# Antibody Fv variants against Paenibacillus gamma-glutamylcyclotransferase

The target is gamma-glutamylcyclotransferase from Paenibacillus.

Target sequence, possibly one domain of the protein: MISVFVYGTLLVGESNHYVVEPYLLSVTTGAVRGSLYQVGDYPALALPAEPDDERIVIGEWLKVTEEGLSAMDILEDYYGPGQTNEYERVWIRDRNGLHEGWVYIWTDVSGLTEITSGSWKAR

Starting Fv, numbered sequentially along each chain: VH: QITLKESGPTLVKPTQTLTLTCTFSGFSLSTRGMFVSWIRQPPGKALEWLASINRNDNKFYNPSLKSRLTVTKDTSKNQVVLTMTNMDPVDTATYYCARMVILNLDYWGQGTLVTVSS VL: DIQMTQSPSSLSTSVGDRVTITCRASQDIYKLLAWYQQKPGKAPKLLIYDASKLQSGVASRFSGSGSGTDFTFTISSLQPEDVATYFCQQGYIIELTFGQGTKLEIK

All structures and binding effects described here are computed rather than measured, and it would take experiments to confirm them.

1. VH G33P sends computed binding sharply down. In the starting design, this CDR-H1 glycine only grazes target L75, and with proline no reliable bound arrangement emerges. So little direct contact is at stake that the backbone is the likelier cause: proline restricts the loop's shape and may displace the neighbouring VH R32, which reaches into the target. The starting design remains the incumbent.

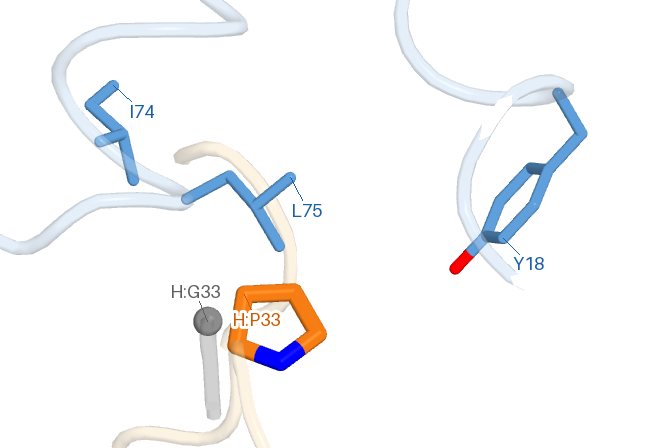
VH G33P beside target Y18, I74 and L75, with the old side chain in gray, the new one in orange and target residues in blue. Here and below, any dashes link polar atoms that lie close in one sampled model; the description keeps to bonds found in a majority of the models.

2. With VL Y92D, computed binding goes down. The CDR-L3 tyrosine brushes target S70, while the aspartate keeps no consistent contact. Losing such a light touch explains little, but the ring may support nearby loops, and an added negative charge may be unwelcome near the helix bearing target E66 and E67. The mutation is dropped.

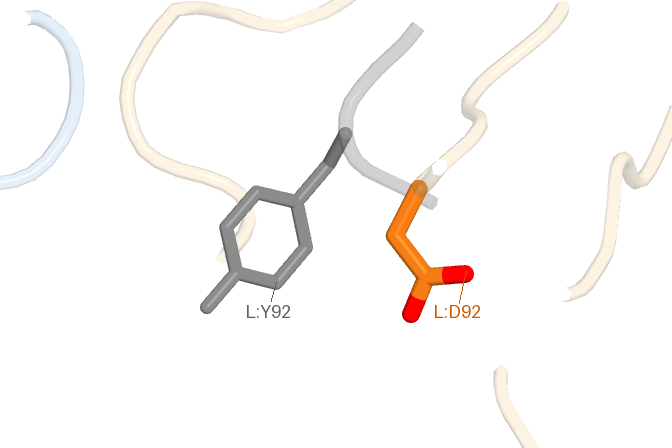
VL Y92D, with no target residue near enough to be drawn.

3. VH R32Y + VH F60I lowers computed binding steeply. In the incumbent, VH R32 forms a salt bridge with target E76, hydrogen-bonds to target T9 and rests against target Y42, while VH F60 in CDR-H2 lies against target Y79. The mutant cannot be placed on the target with confidence. Tyrosine lacks arginine's charge and isoleucine lacks a flat aromatic face, so either mutation could be responsible. Neither is kept.

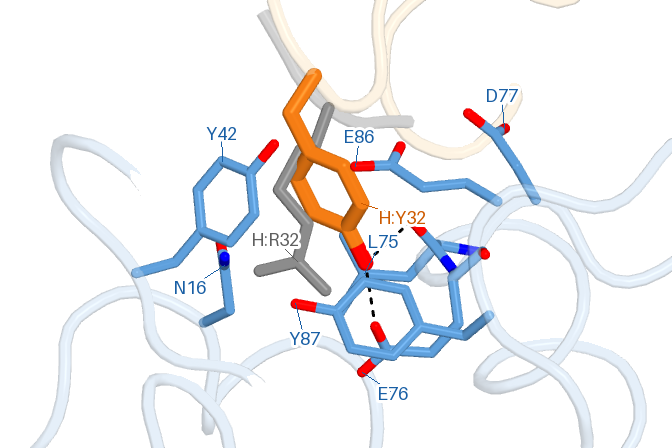
VH R32Y among target N16, Y42, L75, E76, D77, E86 and Y87.

4. VL K53R raises computed binding, and this mutant becomes the incumbent. The CDR-L2 lysine hardly reaches target P22, a helical residue, whereas arginine settles against it. Both side chains are positive, so the gain probably comes from arginine's longer reach and its broad guanidinium group, which offers more surface to the proline ring.

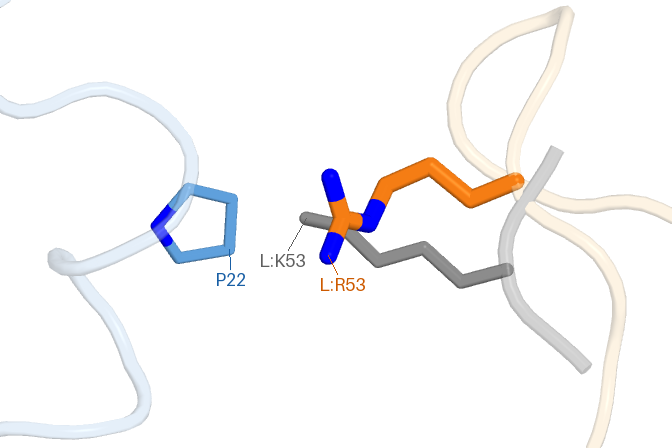
VL K53R next to target P22.

5. Computed binding falls with VL I93Q + VL L96Y. Neither CDR-L3 position holds a persistent contact with the target before or after, and the change seen elsewhere is added packing between VH R32 and target L75. These contacts do not explain the decline. An effect on loop shape or on the pairing of VH with VL is possible. The incumbent stays.

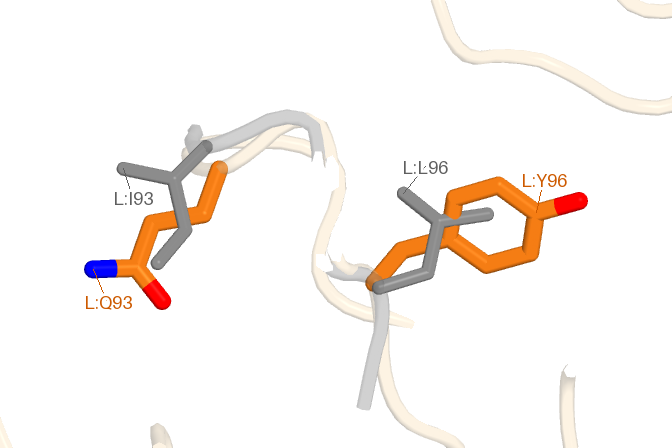
VL I93Q + VL L96Y, with no target residue within drawing range.

6. VH I102V brings a large drop in computed binding. This CDR-H3 isoleucine sits on a hydrophobic patch formed by A71, I74 and L75 of a target helix, and the valine mutant yields no dependable pose. Valine is similarly branched and only one methylene smaller, which suggests that the patch needs to be filled closely and that hydrophobic character alone is insufficient. Isoleucine is retained.

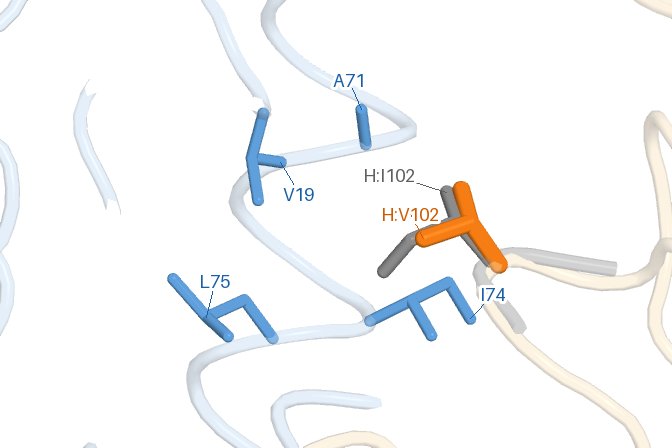
VH I102V facing target V19, A71, I74 and L75.

7. For VH F60Y + VH I102F, computed binding goes far down. VH Y60 stays against target Y79 and adds a hydrogen bond to the backbone of target T84, while VH F102 keeps the helical patch and also reaches target V19. Elsewhere, however, VH R32 leaves target T9 and Y42 and picks up target L75 and E86, and VH R55 loses its hydrogen bond to target Y42. The bulkier ring at VH 102 may shift the interface at a cost that outweighs the new contacts, though the two mutations are not separated. Both are discarded.

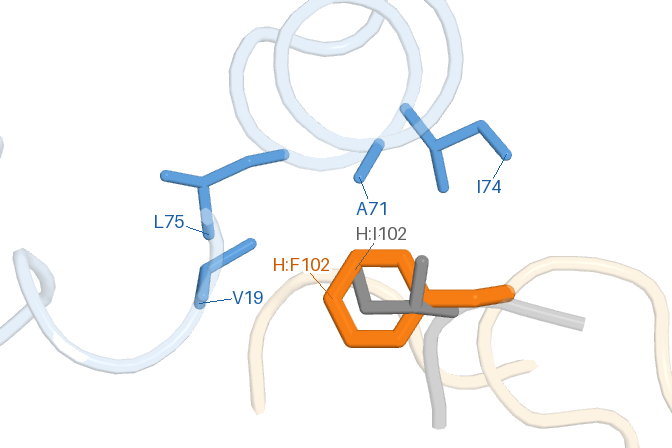
VH I102F with target V19, A71, I74 and L75.

8. VH N58K + VH V101Y moves computed binding up, and both mutations join VL K53R in the incumbent. In CDR-H2, the lysine preserves the packing against target Y79 and hydrogen-bonds to the backbone of target T84, as the asparagine does in the starting model but not in the outgoing incumbent. In CDR-H3, valine has no lasting contact, whereas tyrosine both lies against target Y18 and hydrogen-bonds to it. VH I102 loses touch with target L75. Longer side chains with polar tips plausibly bridge gaps at both sites, but the credit belongs to the pair.

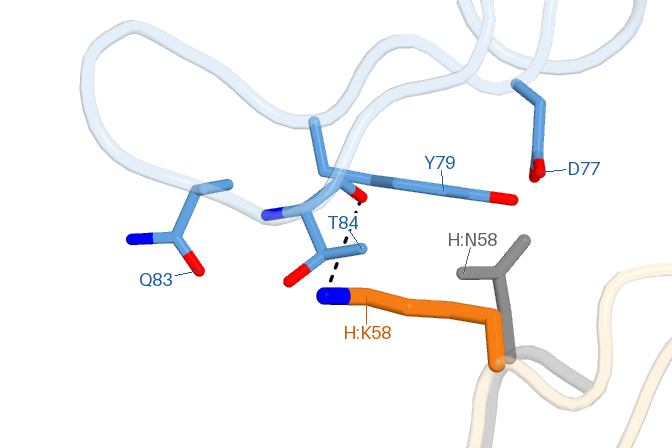
VH N58K near target D77, Y79, Q83 and T84.

9. VH Y101Q leaves computed binding essentially unchanged. Glutamine maintains the hydrogen bond to target Y18 and gives up the ring packing. This suggests that a neutral polar group able to reach target Y18 matters more here than aromatic surface. With no clear advantage to the swap, the incumbent keeps its tyrosine.

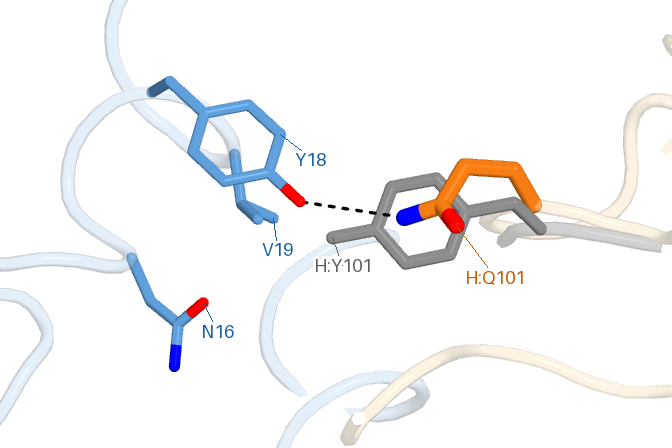
VH Y101Q alongside target N16, Y18 and V19.

10. Computed binding drops heavily with VH K58N + VL E95P. In the incumbent, VH K58 engages target Y79 and the backbone of target T84, while VL E95 in CDR-L3 has no regular target partner. The mutant gives no trustworthy complex to compare. The shorter side chain at VH 58 could contribute, as could a proline that reshapes CDR-L3, and neither mutation goes forward.

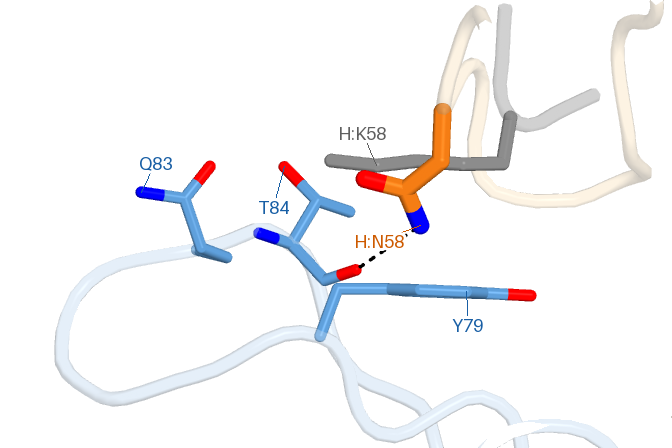
VH K58N near target Y79, Q83 and T84.

11. VH I102N takes computed binding a long way down. The incumbent's isoleucine contacts target V19, A71 and I74, of which asparagine retains only A71. VH Y101 also lets go of target Y18, and VL Y30 of target E67, although VH R32 gains packing with target L75 and VH F35 with target Y79. A small polar amide probably fills this hydrophobic site poorly and is costly to bury, consistent with a preference for isoleucine's shape and chemistry. The incumbent stands.

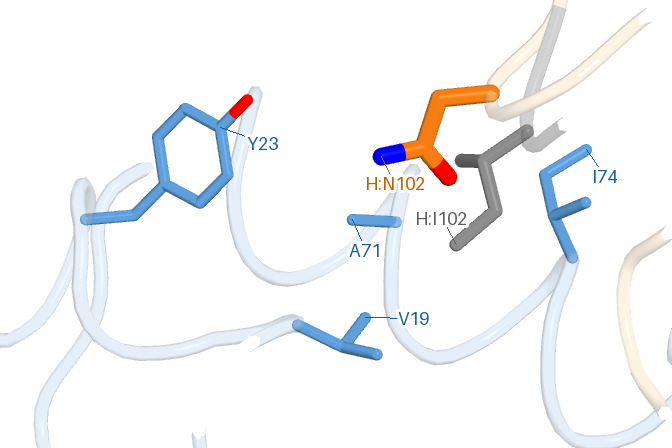
VH I102N facing target V19, Y23, A71 and I74.

12. With VH Y101D, computed binding declines. Tyrosine's hydrogen bond and packing with target Y18 dwindle to a glancing touch. Aspartate is shorter than the tolerated glutamine and carries a charge, so it may both fall short of its partner and resist shedding water. The comparison supports a role for the hydrogen bond, and tyrosine stays.

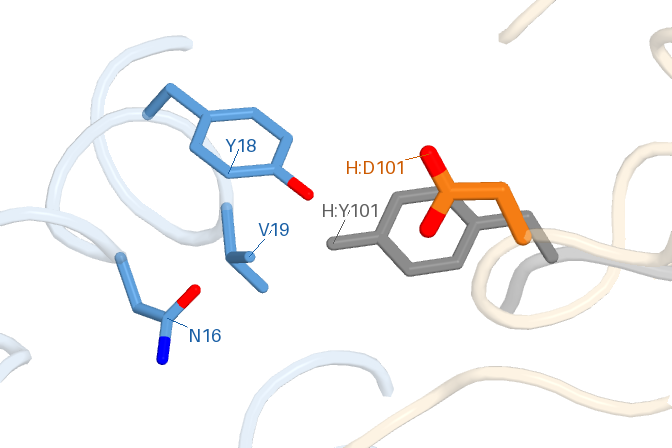
VH Y101D alongside target N16, Y18 and V19.

13. VH N56Y cuts computed binding severely. This CDR-H2 asparagine hydrogen-bonds to D77 and E86, both in target loops, and the tyrosine mutant has no convincing bound pose. A compact amide is well suited to donating hydrogen bonds to neighbouring carboxylates. A large ring probably cannot reproduce that geometry and may crowd the site, so the incumbent retains asparagine.

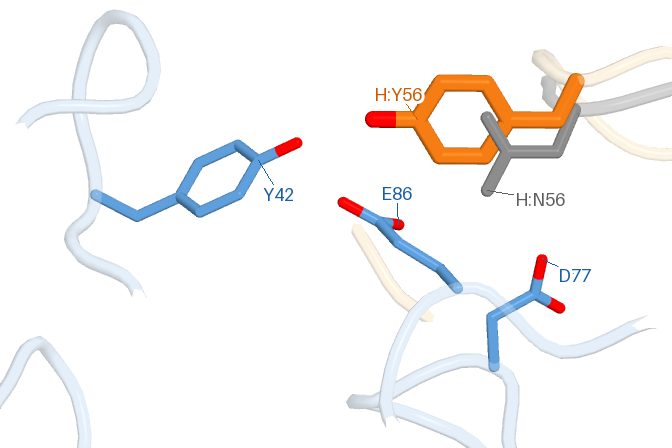
VH N56Y laid onto the incumbent's pose, with target Y42, D77 and E86.

14. VL Y30E + VL Y92S pushes computed binding down. The CDR-L1 tyrosine at VL 30 leans on target E66 and E67. Glutamate still touches them and adds a hydrogen bond to the backbone of target E67, but it puts a negative charge next to theirs. VL S92 loses the faint contact with target S70. Elsewhere, VL D50 stops packing against target Y23 and VH I102 regains target L75. Repulsion is a reasonable suspect, though replacing VL Y92 alone is also costly in mutant 2. The pair is set aside.

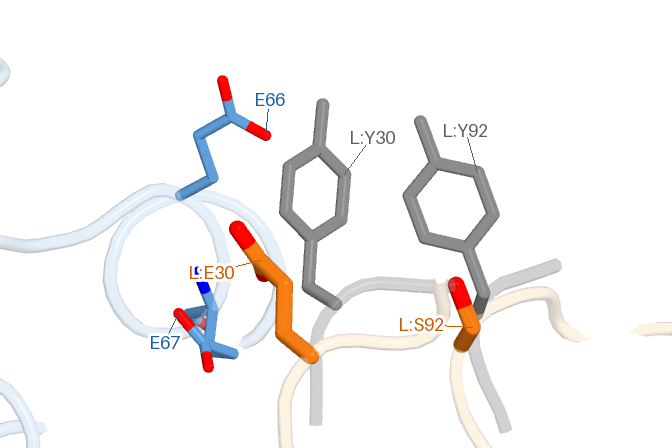
VL Y30E + VL Y92S with target E66 and E67.

15. Computed binding goes up with VH M100K + VL L96A, making this mutant the incumbent. The methionine in CDR-H3 has no sustained target contact, and the lysine merely skims target I74. Neither residue at VL 96 engages the target steadily. Around them, VH R32 and VH I102 gain packing with target L75, and VH F35 with target Y79. Meanwhile VH I102 and VH L103 release target I74, and VH K58 loses its bond to the backbone of target T84. The pair may act indirectly by letting the loops settle differently, but the contacts give no clear explanation and single out neither mutation.

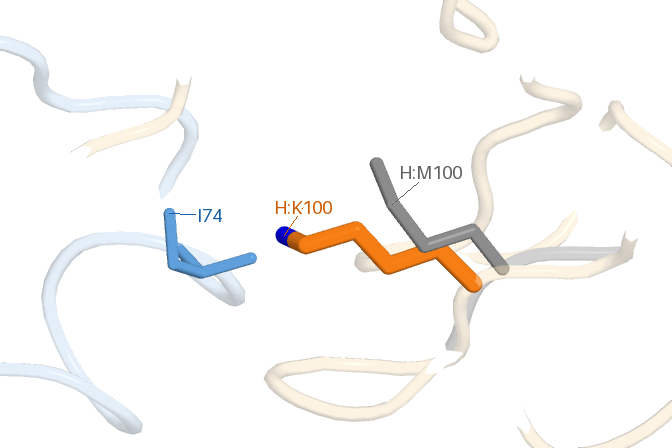
VH M100K beside target I74.

16. VH K58N + VH Y101V drives computed binding sharply down. Asparagine, like lysine, rests against target Y79, but valine scarcely reaches target Y18 and its side chain cannot hydrogen-bond. VH F35 loses target Y79 and VH L103 loses target S70, while VH R55 gains packing with target Y42 and VH I102 with target I74. This reversal of mutant 8 shows that the pair still matters in the new background. The loss at target Y18 is the more visible local cause, although it is not isolated. The incumbent is unchanged.

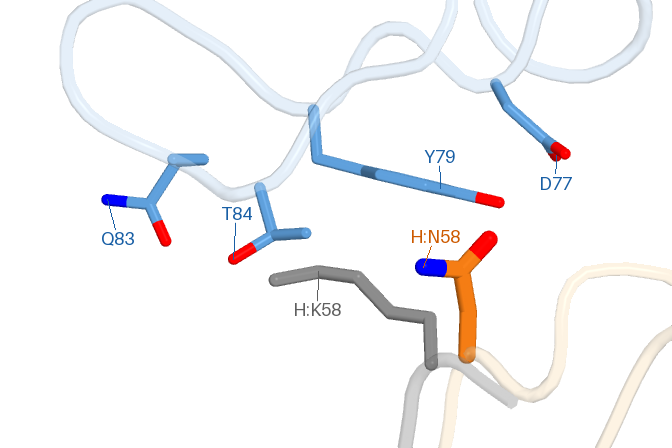
VH K58N with target D77, Y79, Q83 and T84.

17. VH R32V produces a steep fall in computed binding. Valine keeps the contact with target L75 but forfeits arginine's salt bridge to target E76, hydrogen bond to target T9 and packing against target Y42. VH Y101 also stops packing against target Y18. As a single mutation, this shows the importance of the arginine in a way that mutant 3 cannot, and it points to a need for both length and a positive tip. Arginine is kept.

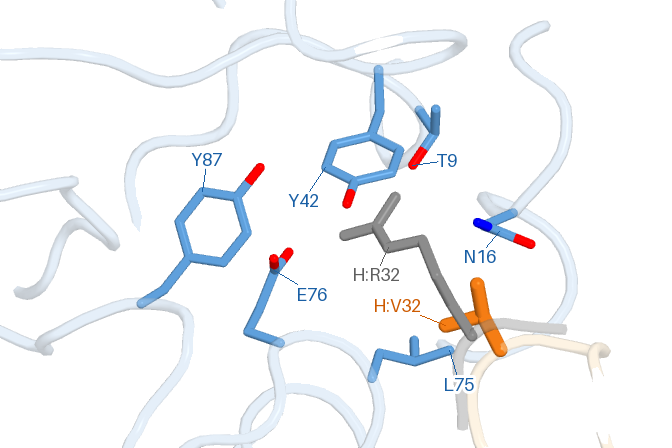
VH R32V among target T9, N16, Y42, L75, E76 and Y87.

The best design overall is mutant 15, which carries VH N58K + VH M100K + VH V101Y + VL K53R + VL L96A. Its computed binding is far above that of the starting design, and its interface is predicted with confidence.

Final sequence: VH: QITLKESGPTLVKPTQTLTLTCTFSGFSLSTRGMFVSWIRQPPGKALEWLASINRNDKKFYNPSLKSRLTVTKDTSKNQVVLTMTNMDPVDTATYYCARKYILNLDYWGQGTLVTVSS VL: DIQMTQSPSSLSTSVGDRVTITCRASQDIYKLLAWYQQKPGKAPKLLIYDASRLQSGVASRFSGSGSGTDFTFTISSLQPEDVATYFCQQGYIIEATFGQGTKLEIK

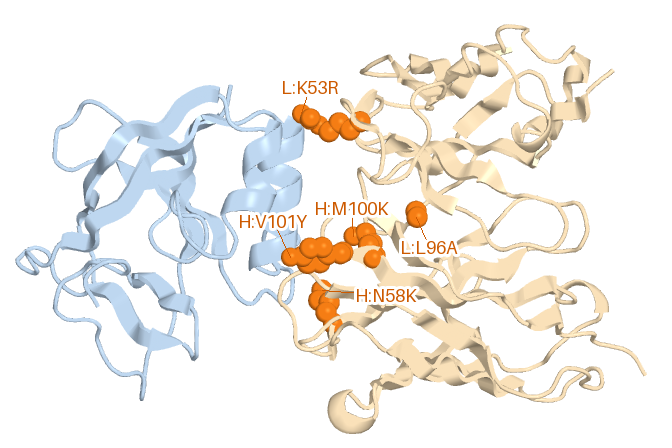
The whole final complex, with the target in pale blue, the binder in pale orange and the side chains that differ from the start as orange spheres.

The predictions favor a binder that meets the target's acidic residues with positive charges and compact hydrogen-bond donors. The strongest evidence is for arginine at VH 32, paired with target E76, and asparagine at VH 56, bonded to target D77 and E86. VH R55 forms a salt bridge with target E86 and VH N54 bonds to target D77 and Y79, though neither is tested by mutation. Target Y79 is also flanked by the rings of VH F35 and VH F60, and by VH K58 and VL I94.

On the hydrophobic patch around target V19, A71 and L75, the predictions favor isoleucine at VH 102. Next to it, VH 101 does best with a long, neutral side chain that hydrogen-bonds to target Y18, either tyrosine or glutamine. Arginine is preferred to lysine at VL 53, where in the final model it bonds to the backbone of target P22. VH K58 is supported only by paired mutations, and VH K100 and VL A96 only together.

The predictions argue against a smaller or polar residue at VH 102, and possibly a bulkier one. They also disfavor removing the arginine at VH 32, a large ring at VH 56, proline at VH 33, and aspartate at VH 101 or VL 92. An acid at VL 30, facing target E66 and E67, is suspect too. CDR-L3 positions with little target contact still call for care, and added contacts are no guarantee of better computed binding when they come with a disturbed network around VH R32.